# Minibinder mutations against Acinetobacter PrtN

The target was the pyocin activator protein PrtN from Acinetobacter, possibly a single domain of it. The binder was a helical protein of 94 residues.

Target sequence: MNSVRSKASQMMPSAIDIGLMLAMQYKRAIVPLALIIEDYMPHLSLKTANQRASKCDLPFPCFKIDGERSEYFVHLTEIATWLESLQKTSKQNWENIRC

Starting binder: GVSEKQLRRLRKSGDRIAEAILEAYEENPGSKEGAKKYKKILKLNAEAIDEAKKLRKKVPKSDKRNRFELDSMREIDDIIEKSLKKIIAKIEAQ

Modelled complex:
């Protein structure tokens, strides 16, 4: 499982879109926030991430399944939207700086 | 309801589909031979969607965990289906 997950994240070519990459990487539509932080926001501690999730201060909505003390989860479509937004912003900043 | 063995079998099918996609991409990216492989994978993925739906109907409302997991599996398979159809269409338009 981990090798497929790792390979999927390395397959960001034009033929494989972000949604497919995430589907192959996580193989579930609802992903623990901890995994998203580990893979995409490793500069944040989980404590900080949980605090931001509770204040709606992450770039994607988070929710809990089993009550107030359960961990946060994120739907893959929200992660895909976020990554697409970062890709667009990064390309624009690169073009602005370079030109 | 639904047994753990049935769920494990469906998870294994998803793993096999993901591995097949990676292999097809590594061997024949963007080729018509690759499109043939993606079409075969698309068929297996459709069978996984149908199986997830069949098992979902057997899960009682009180079993929120299994209902959630099966819905999640079907959603993943739907994403794969949409993406593979797009890749195939791009290859065939070349």
């Amino acid at each position: 499982m981990n090798s497929v997950r790792s390979k999927a994240s390395q397959m960001m070519p034009s033929a494989i879109d972000i949604g497919l990459m995430l589907a192959m990487q996580y193989k579930r539509a609802i992903v623990p926030l901890a995994l998203i932080i580990e893979d995409y926001m490793p500069h944040l501690s989980l404590k900080t991430a949980n605090q931001r999730a509770s204040k709606c201060d992450l770039p994607f909505p988070c929710f809990k399944i089993d009550g107030e003390r359960s961990e946060y989860f994120v739907h893959l479509t929200e992660i895909a939207t976020w990554l697409e937004s970062l890709q667009k912003t990064s390309k624009q900043n690169w073009e602005n700086i370079r030109c | 309801g639904v047994s753990e063995k049935q769920l494990r079998r469906l998870r294994k099918s998803g793993d096999r589909i993901a591995e097949a996609i990676l292999e097809a991409y590594e061997e024949n990216p963007g080729s018509k031979e690759g499109a043939k492989k993606y079409k075969k994978i698309l068929k297996l993925n459709a069978e996984a969607i149908d199986e997830a739906k069949k098992l979902r109907k057997k899960v009682p409302k009180s079993d929120k965990r299994n209902r959630f997991e099966l819905d999640s599996m079907r959603e993943i398979d739907d994403i794969i289906e949409k993406s593979l159809k797009k890749i195939i269409a791009k290859i065939e338009a070349q």

The site combined a helical surface (including D17, L20, A23 and M24), a loop (K27, R28 and A29) and nearby strands (I30, F73 and H75). The binder met it with helices 1 and 3. All structures and outcomes here were computed, and remain likely but unverified predictions.

Each mutant was made from the running best, initially the starting binder. Mutations always refer to the binder.

## 1. I21A

Relative to the running best, I21A was predicted to bind worse. In helix 1, isoleucine had rested against target M24. The alanine mutant could not be placed reliably, so the loss of that hydrophobic contact was only a possible cause.

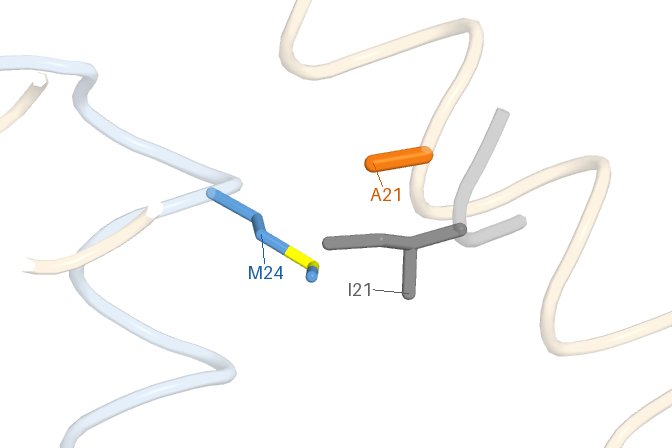
I21A beside target M24, with the old side chain gray, the new one orange and target residues blue. These views use one predicted model apiece and draw its polar contacts as dashes; a bond that most other predictions lack is treated as absent in the text.

## 2. S72D+I87L

Taken together, S72D+I87L appeared to favor binding strongly in the model. In helix 3, serine had hydrogen-bonded to the backbone of target A29. Aspartate kept that bond, added one to the I30 backbone and lay against R28 and A29. A carboxylate suits exposed backbone NH groups, making it the likelier contributor, since position 87 only grazed the target with either side chain. Both mutations were carried forward.

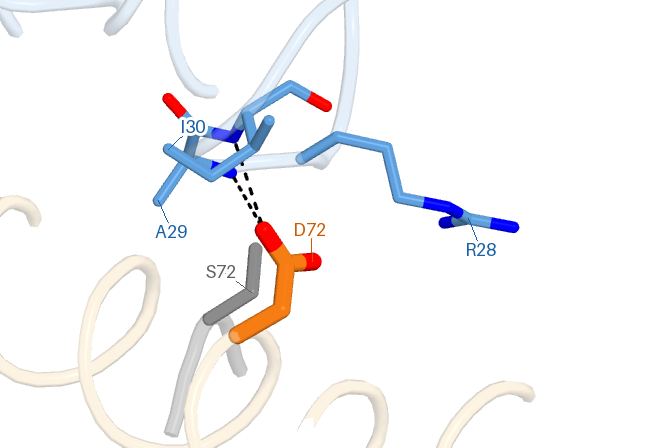
S72D with target R28, A29 and I30.

## 3. S83G

S83G was predicted to be beneficial for binding, relative to the running best. Serine had hydrogen-bonded to target D17 and leaned on L20, whereas glycine hardly reached either. Binder I79 gained contact with target G19, and binder K86 with D17. Removing the side chain may have let helix 3 settle more comfortably against the target helix. S83G was carried forward.

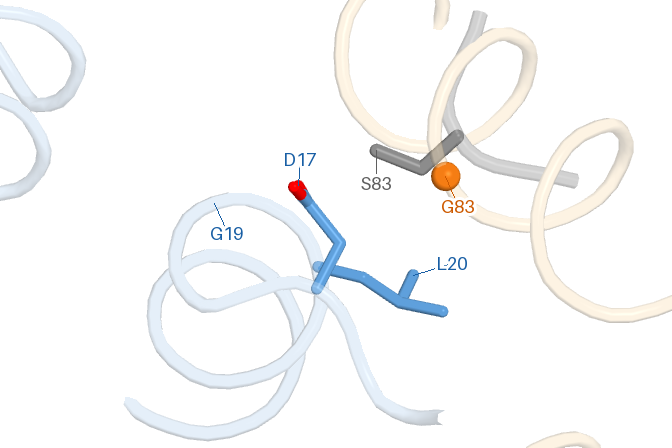
S83G with target D17, G19 and L20.

## 4. I76M

After I76M, the binder was predicted to hold the target about as tightly as the running best did. Methionine kept isoleucine's contacts with target A23, K27 and R28 but lost A29. A flexible nonpolar chain seemed an even exchange against alanine and the hydrocarbon stems of lysine and arginine. I76 stayed.

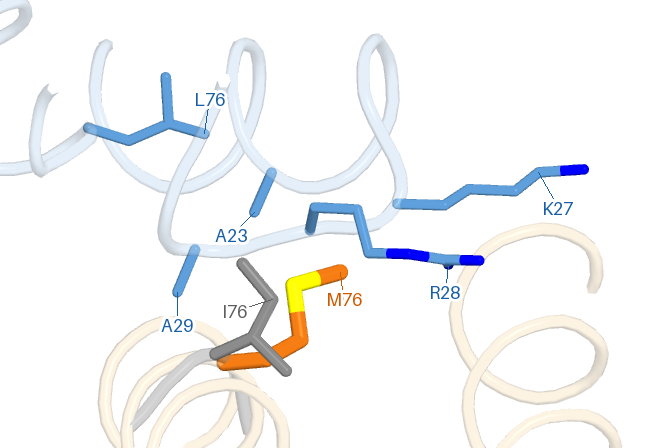
I76M with target A23, K27, R28 and A29.

## 5. D15N+I21G

As for D15N+I21G, the binder ended up with worse predicted binding. In helix 1, uncharged asparagine still touched target K27 but lost aspartate's salt bridge to R28. Glycine gave up most of isoleucine's contact with target M24, and can also loosen a helix. Either mutation could have been responsible.

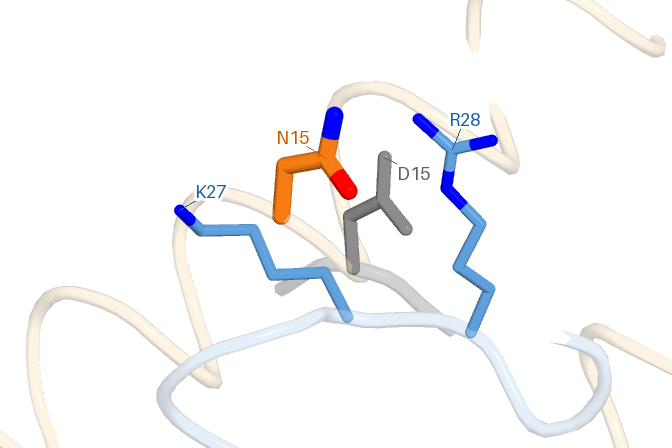
D15N with target K27 and R28.

## 6. R11Y+G83A

Relative to the running best, R11Y+G83A was expected to bind much worse. Binder R11 had lain against target R28 despite their like charges, while tyrosine found no lasting contact. Alanine at 83 pressed on target L20, perhaps obstructing the fit that glycine allowed. The binder's D15 salt bridge moved from target R28 to K27, and its E19 bridge to K27 was lost.

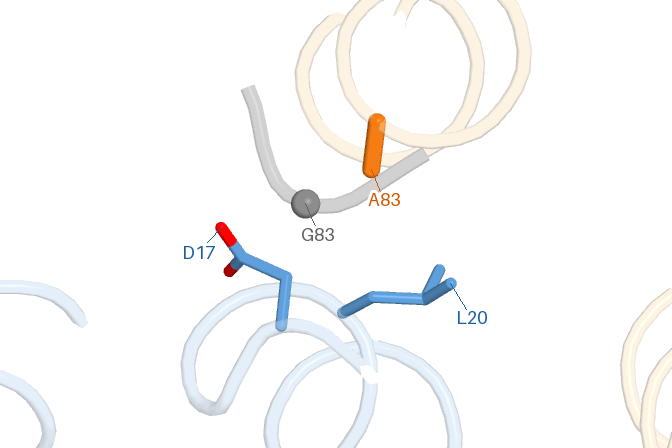
G83A with target D17 and L20.

## 7. D72M+G83S

Taken together, D72M+G83S appeared to disfavor binding strongly in the model. No reliable bound arrangement emerged. Methionine could not be expected to replace aspartate's hydrogen bonds to the backbone of target A29 and I30, and serine undid the earlier gain from glycine. Both plausibly contributed.

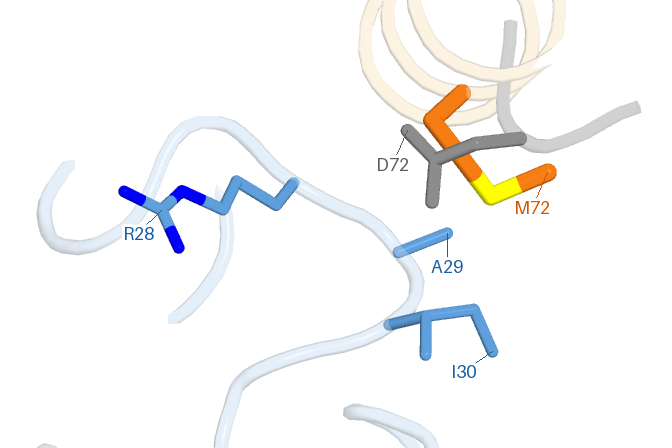
D72M with target R28, A29 and I30.

## 8. L22F+I79Y

L22F+I79Y was predicted to be very detrimental to binding, relative to the running best. Phenylalanine kept leucine's contact with target M24 and also reached K7 and M11. Tyrosine kept isoleucine's contacts with target G19, L76 and T77, adding hydrogen bonds to T77. However, binder D15 and E19 lost their salt bridges to target R28 and K27. The larger rings may have gained local contacts at the expense of the overall fit.

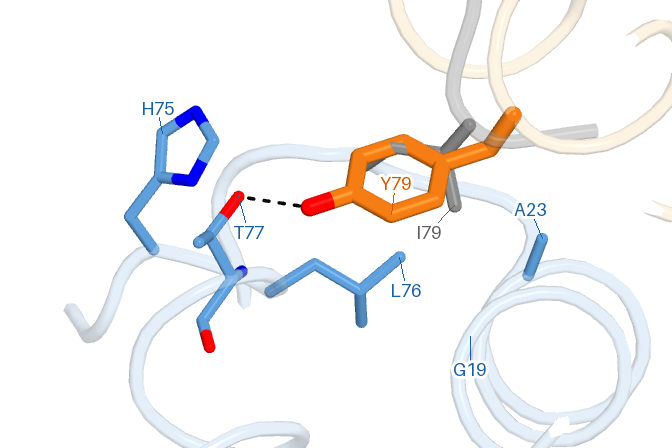
I79Y with target G19, L76 and T77.

## 9. L22I+D72S

After L22I+D72S, the binder was predicted to hold the target far more loosely than the running best did. Isoleucine met target M24 as leucine had. Serine kept the hydrogen bond to the backbone of target A29 but lost the one to I30, and binder R11 and D15 lost interactions with target R28. This mirrored mutant 2 and again suggested that aspartate anchored the binder.

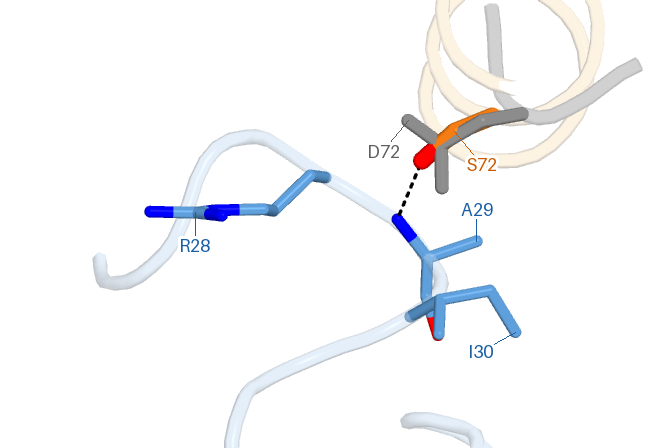
D72S with target R28, A29 and I30.

## 10. I76F+K86H

As for I76F+K86H, the binder ended up with better predicted binding. Phenylalanine covered target A23, K27 and R28, giving up isoleucine's contact with A29. Histidine traded lysine's salt bridge to target D17 for contact with I16, and binder F68 gained contact with target F73. A broad ring may have suited the loop's long side chains, though neither mutation was tested alone. Both were carried forward.

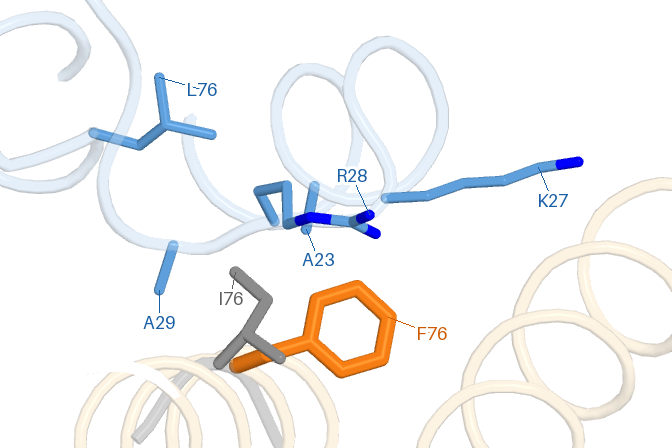
I76F with target A23, K27, R28 and A29.

## 11. E75S+F76N

Relative to the running best, E75S+F76N was predicted to bind worse. Glutamate had touched target A29 and hydrogen-bonded to target H75, but serine was too short to do much with either. Asparagine stayed against target K27 and R28 and hydrogen-bonded to the backbone of A23 and R28. Those bonds apparently did not make up for losing the ring and the glutamate.

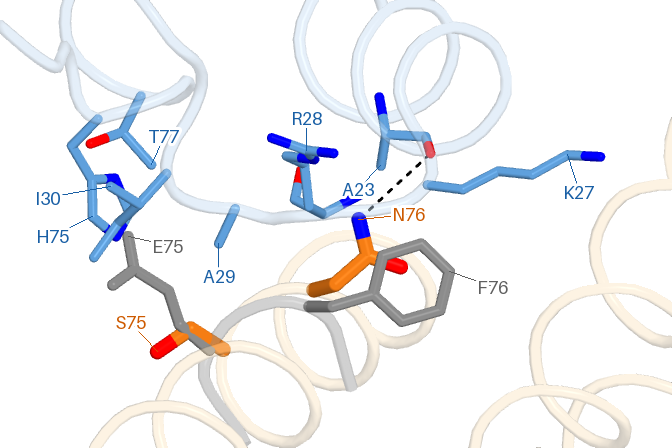
E75S+F76N with target A23, K27, R28, A29 and H75.

## 12. I21A+L22Q

Taken together, I21A+L22Q appeared binding-neutral in the model and was not kept. Both new side chains still touched target M24. I21A alone had been unfavorable in the starting binder, so either the intervening changes in helix 3 had made this patch less critical or glutamine compensated.

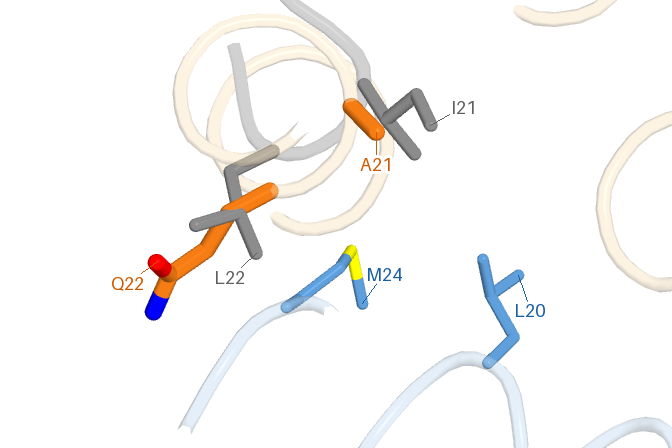
I21A+L22Q with target L20 and M24.

## 13. L22V+E75D

L22V+E75D was computed to be neutral for binding, relative to the running best, and was not kept. Valine preserved the contact with target M24. Aspartate lost glutamate's contact with target A29 but kept the hydrogen bond to target H75, suggesting that either acid could serve there.

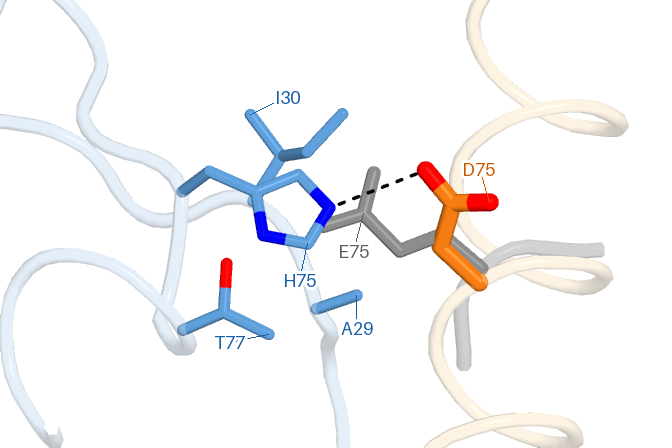
E75D with target A29 and H75.

## 14. E75W+I79F

After E75W+I79F, the binder was predicted to hold the target far more loosely than the running best did. Tryptophan lay against target I30 and H75 without glutamate's hydrogen bond. Phenylalanine kept target T77 but exchanged isoleucine's contacts with G19 and A29 for A23 and L76. As in mutant 8, a ring at binder position 79 may have been too bulky, although it again came with another enlargement.

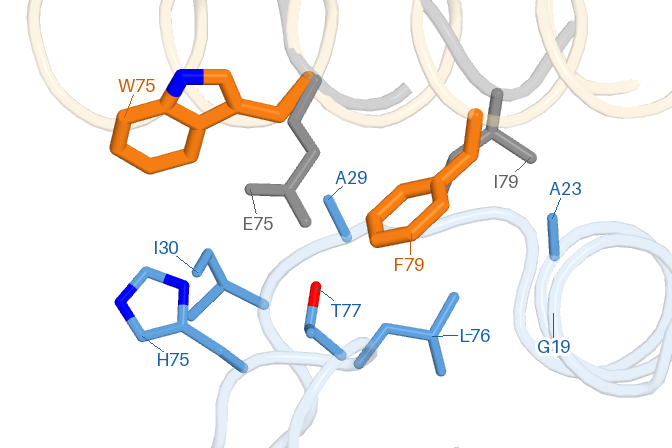
E75W+I79F with target G19, A23, I30, H75 and T77.

## 15. A18E+K82R

As for A18E+K82R, the binder ended up with much worse predicted binding. Glutamate touched target M24 and K27 as alanine had, while arginine exchanged lysine's contact with target I16 for a salt bridge to D17. The binder shifted on the target, and its E19 salt bridge to K27 and H86 contact with I16 disappeared. A charge beside nonpolar M24 may have been costly, or the new bridge may have pulled the binder out of place.

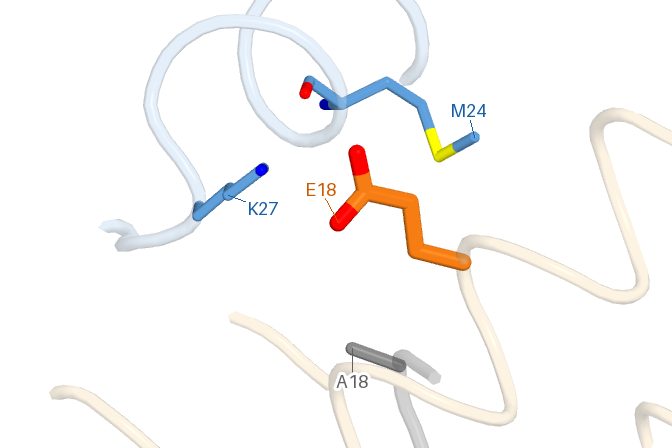
A18E with target M24 and K27.

## 16. K90R

Relative to the running best, K90R was expected to bind about the same. Near the end of helix 3, either side chain formed a salt bridge with target D17, so the form of the positive group seemed unimportant. K90 stayed.

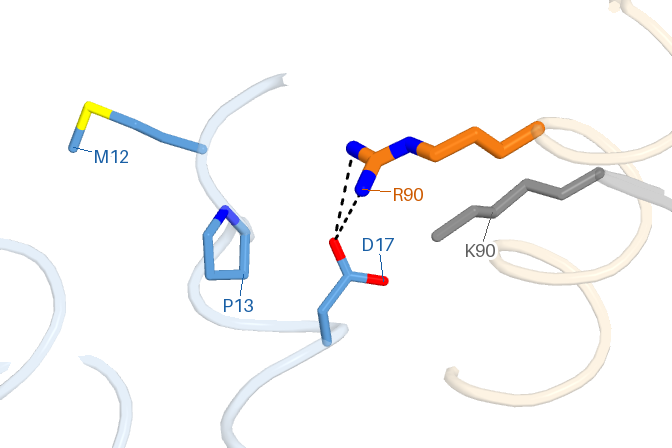
K90R with target M12, P13 and D17.

## 17. R11K+F68D

Taken together, R11K+F68D appeared to disfavor binding in the model. Phenylalanine had nestled among target I30, F63, I65 and F73, whereas aspartate only brushed I65. Lysine gave up arginine's contact with target R28 and hydrogen-bonded to the K27 backbone. Replacing a ring with a small charged group at a hydrophobic patch was the likelier cause.

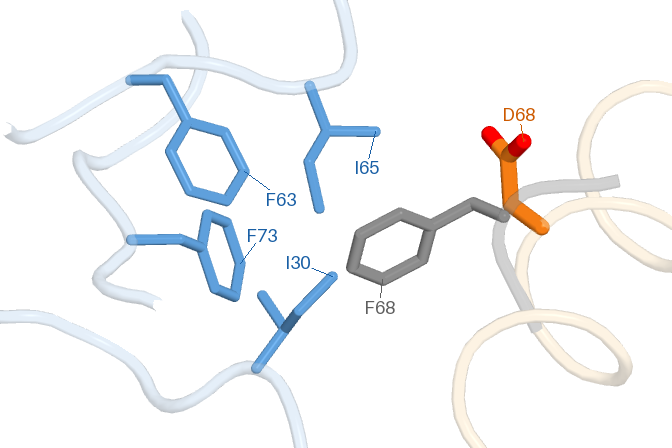
F68D with target I30, F63, I65 and F73.

## 18. E75D+F76D

E75D+F76D was predicted to be very detrimental to binding, relative to the running best. Binder D75 kept the hydrogen bond to target H75, as in the neutral mutant 13, which pointed to F76D. That aspartate touched target R28 and A29 but lost the ring's contacts with A23 and K27, and formed no salt bridge. Despite the positive charges nearby, this spot seemed to prefer a nonpolar side chain.

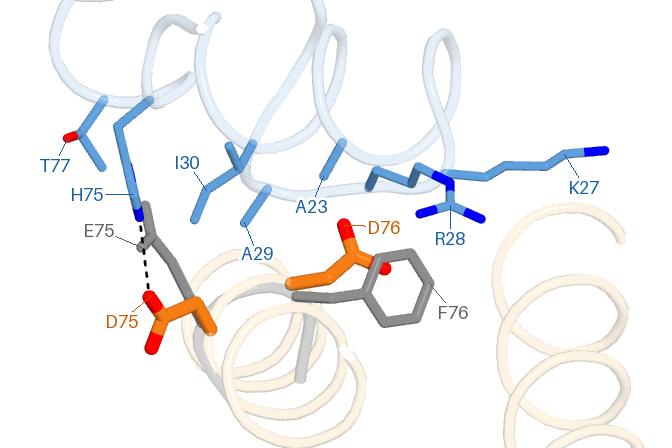
E75D+F76D with target A23, K27, R28, A29 and H75.

## 19. A18L+I80A

After A18L+I80A, the binder was predicted to hold the target about as tightly as the running best did. Leucine kept target M24 and exchanged K27 for A23, while binder E19 lost its salt bridge to K27. Position 80 only skimmed target L20 before and after, so shortening it probably cost little. Neither mutation was kept.

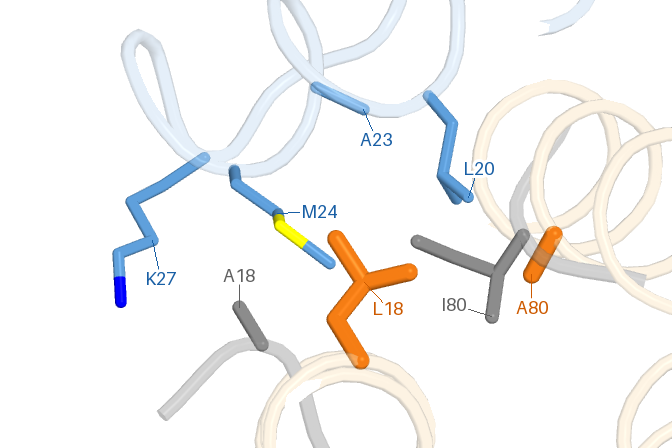
A18L+I80A with target L20, A23, M24 and K27.

## What the predictions favored

The overall best was mutant 10, carrying S72D+I76F+S83G+K86H+I87L. Its interface was modelled confidently, and it was predicted to bind far better than the starting binder.

Final binder: GVSEKQLRRLRKSGDRIAEAILEAYEENPGSKEGAKKYKKILKLNAEAIDEAKKLRKKVPKSDKRNRFELDDMREFDDIIEKGLKHLIAKIEAQ

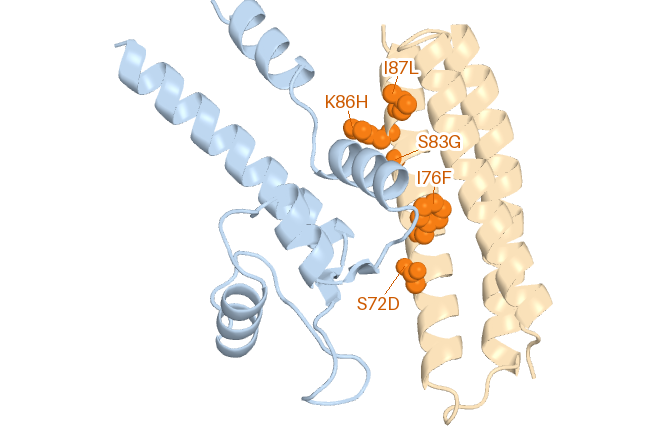
The final complex, with the target pale blue, the binder pale orange and side chains that differ from the start as orange spheres.

The predictions favored an interface built around the binder's helix 3. They preferred aspartate at 72 for the backbone of target A29 and I30, phenylalanine at 68 for the hydrophobic patch around I30 and F73, and a sizeable nonpolar residue at 76 against A23, K27 and R28. Glycine at binder position 83, opposite target L20, was the only gain traced to a single mutation. Either acid at binder position 75 suited target H75, and lysine or arginine at 90 suited target D17.

In helix 1, the best design placed the acids D15 and E19 by target K27, and nonpolar residues at 18, 21 and 22 around target M24. That patch accepted several substitutions in the later mutants.

The predictions argued against replacing binder D72, restoring a side chain at 83, putting small polar or acidic residues at 68 or 76, and adding rings at 79. Most of these warnings came from paired mutations and so remained inferences. New hydrogen bonds or salt bridges did not ensure better predicted binding when the existing fit was disturbed.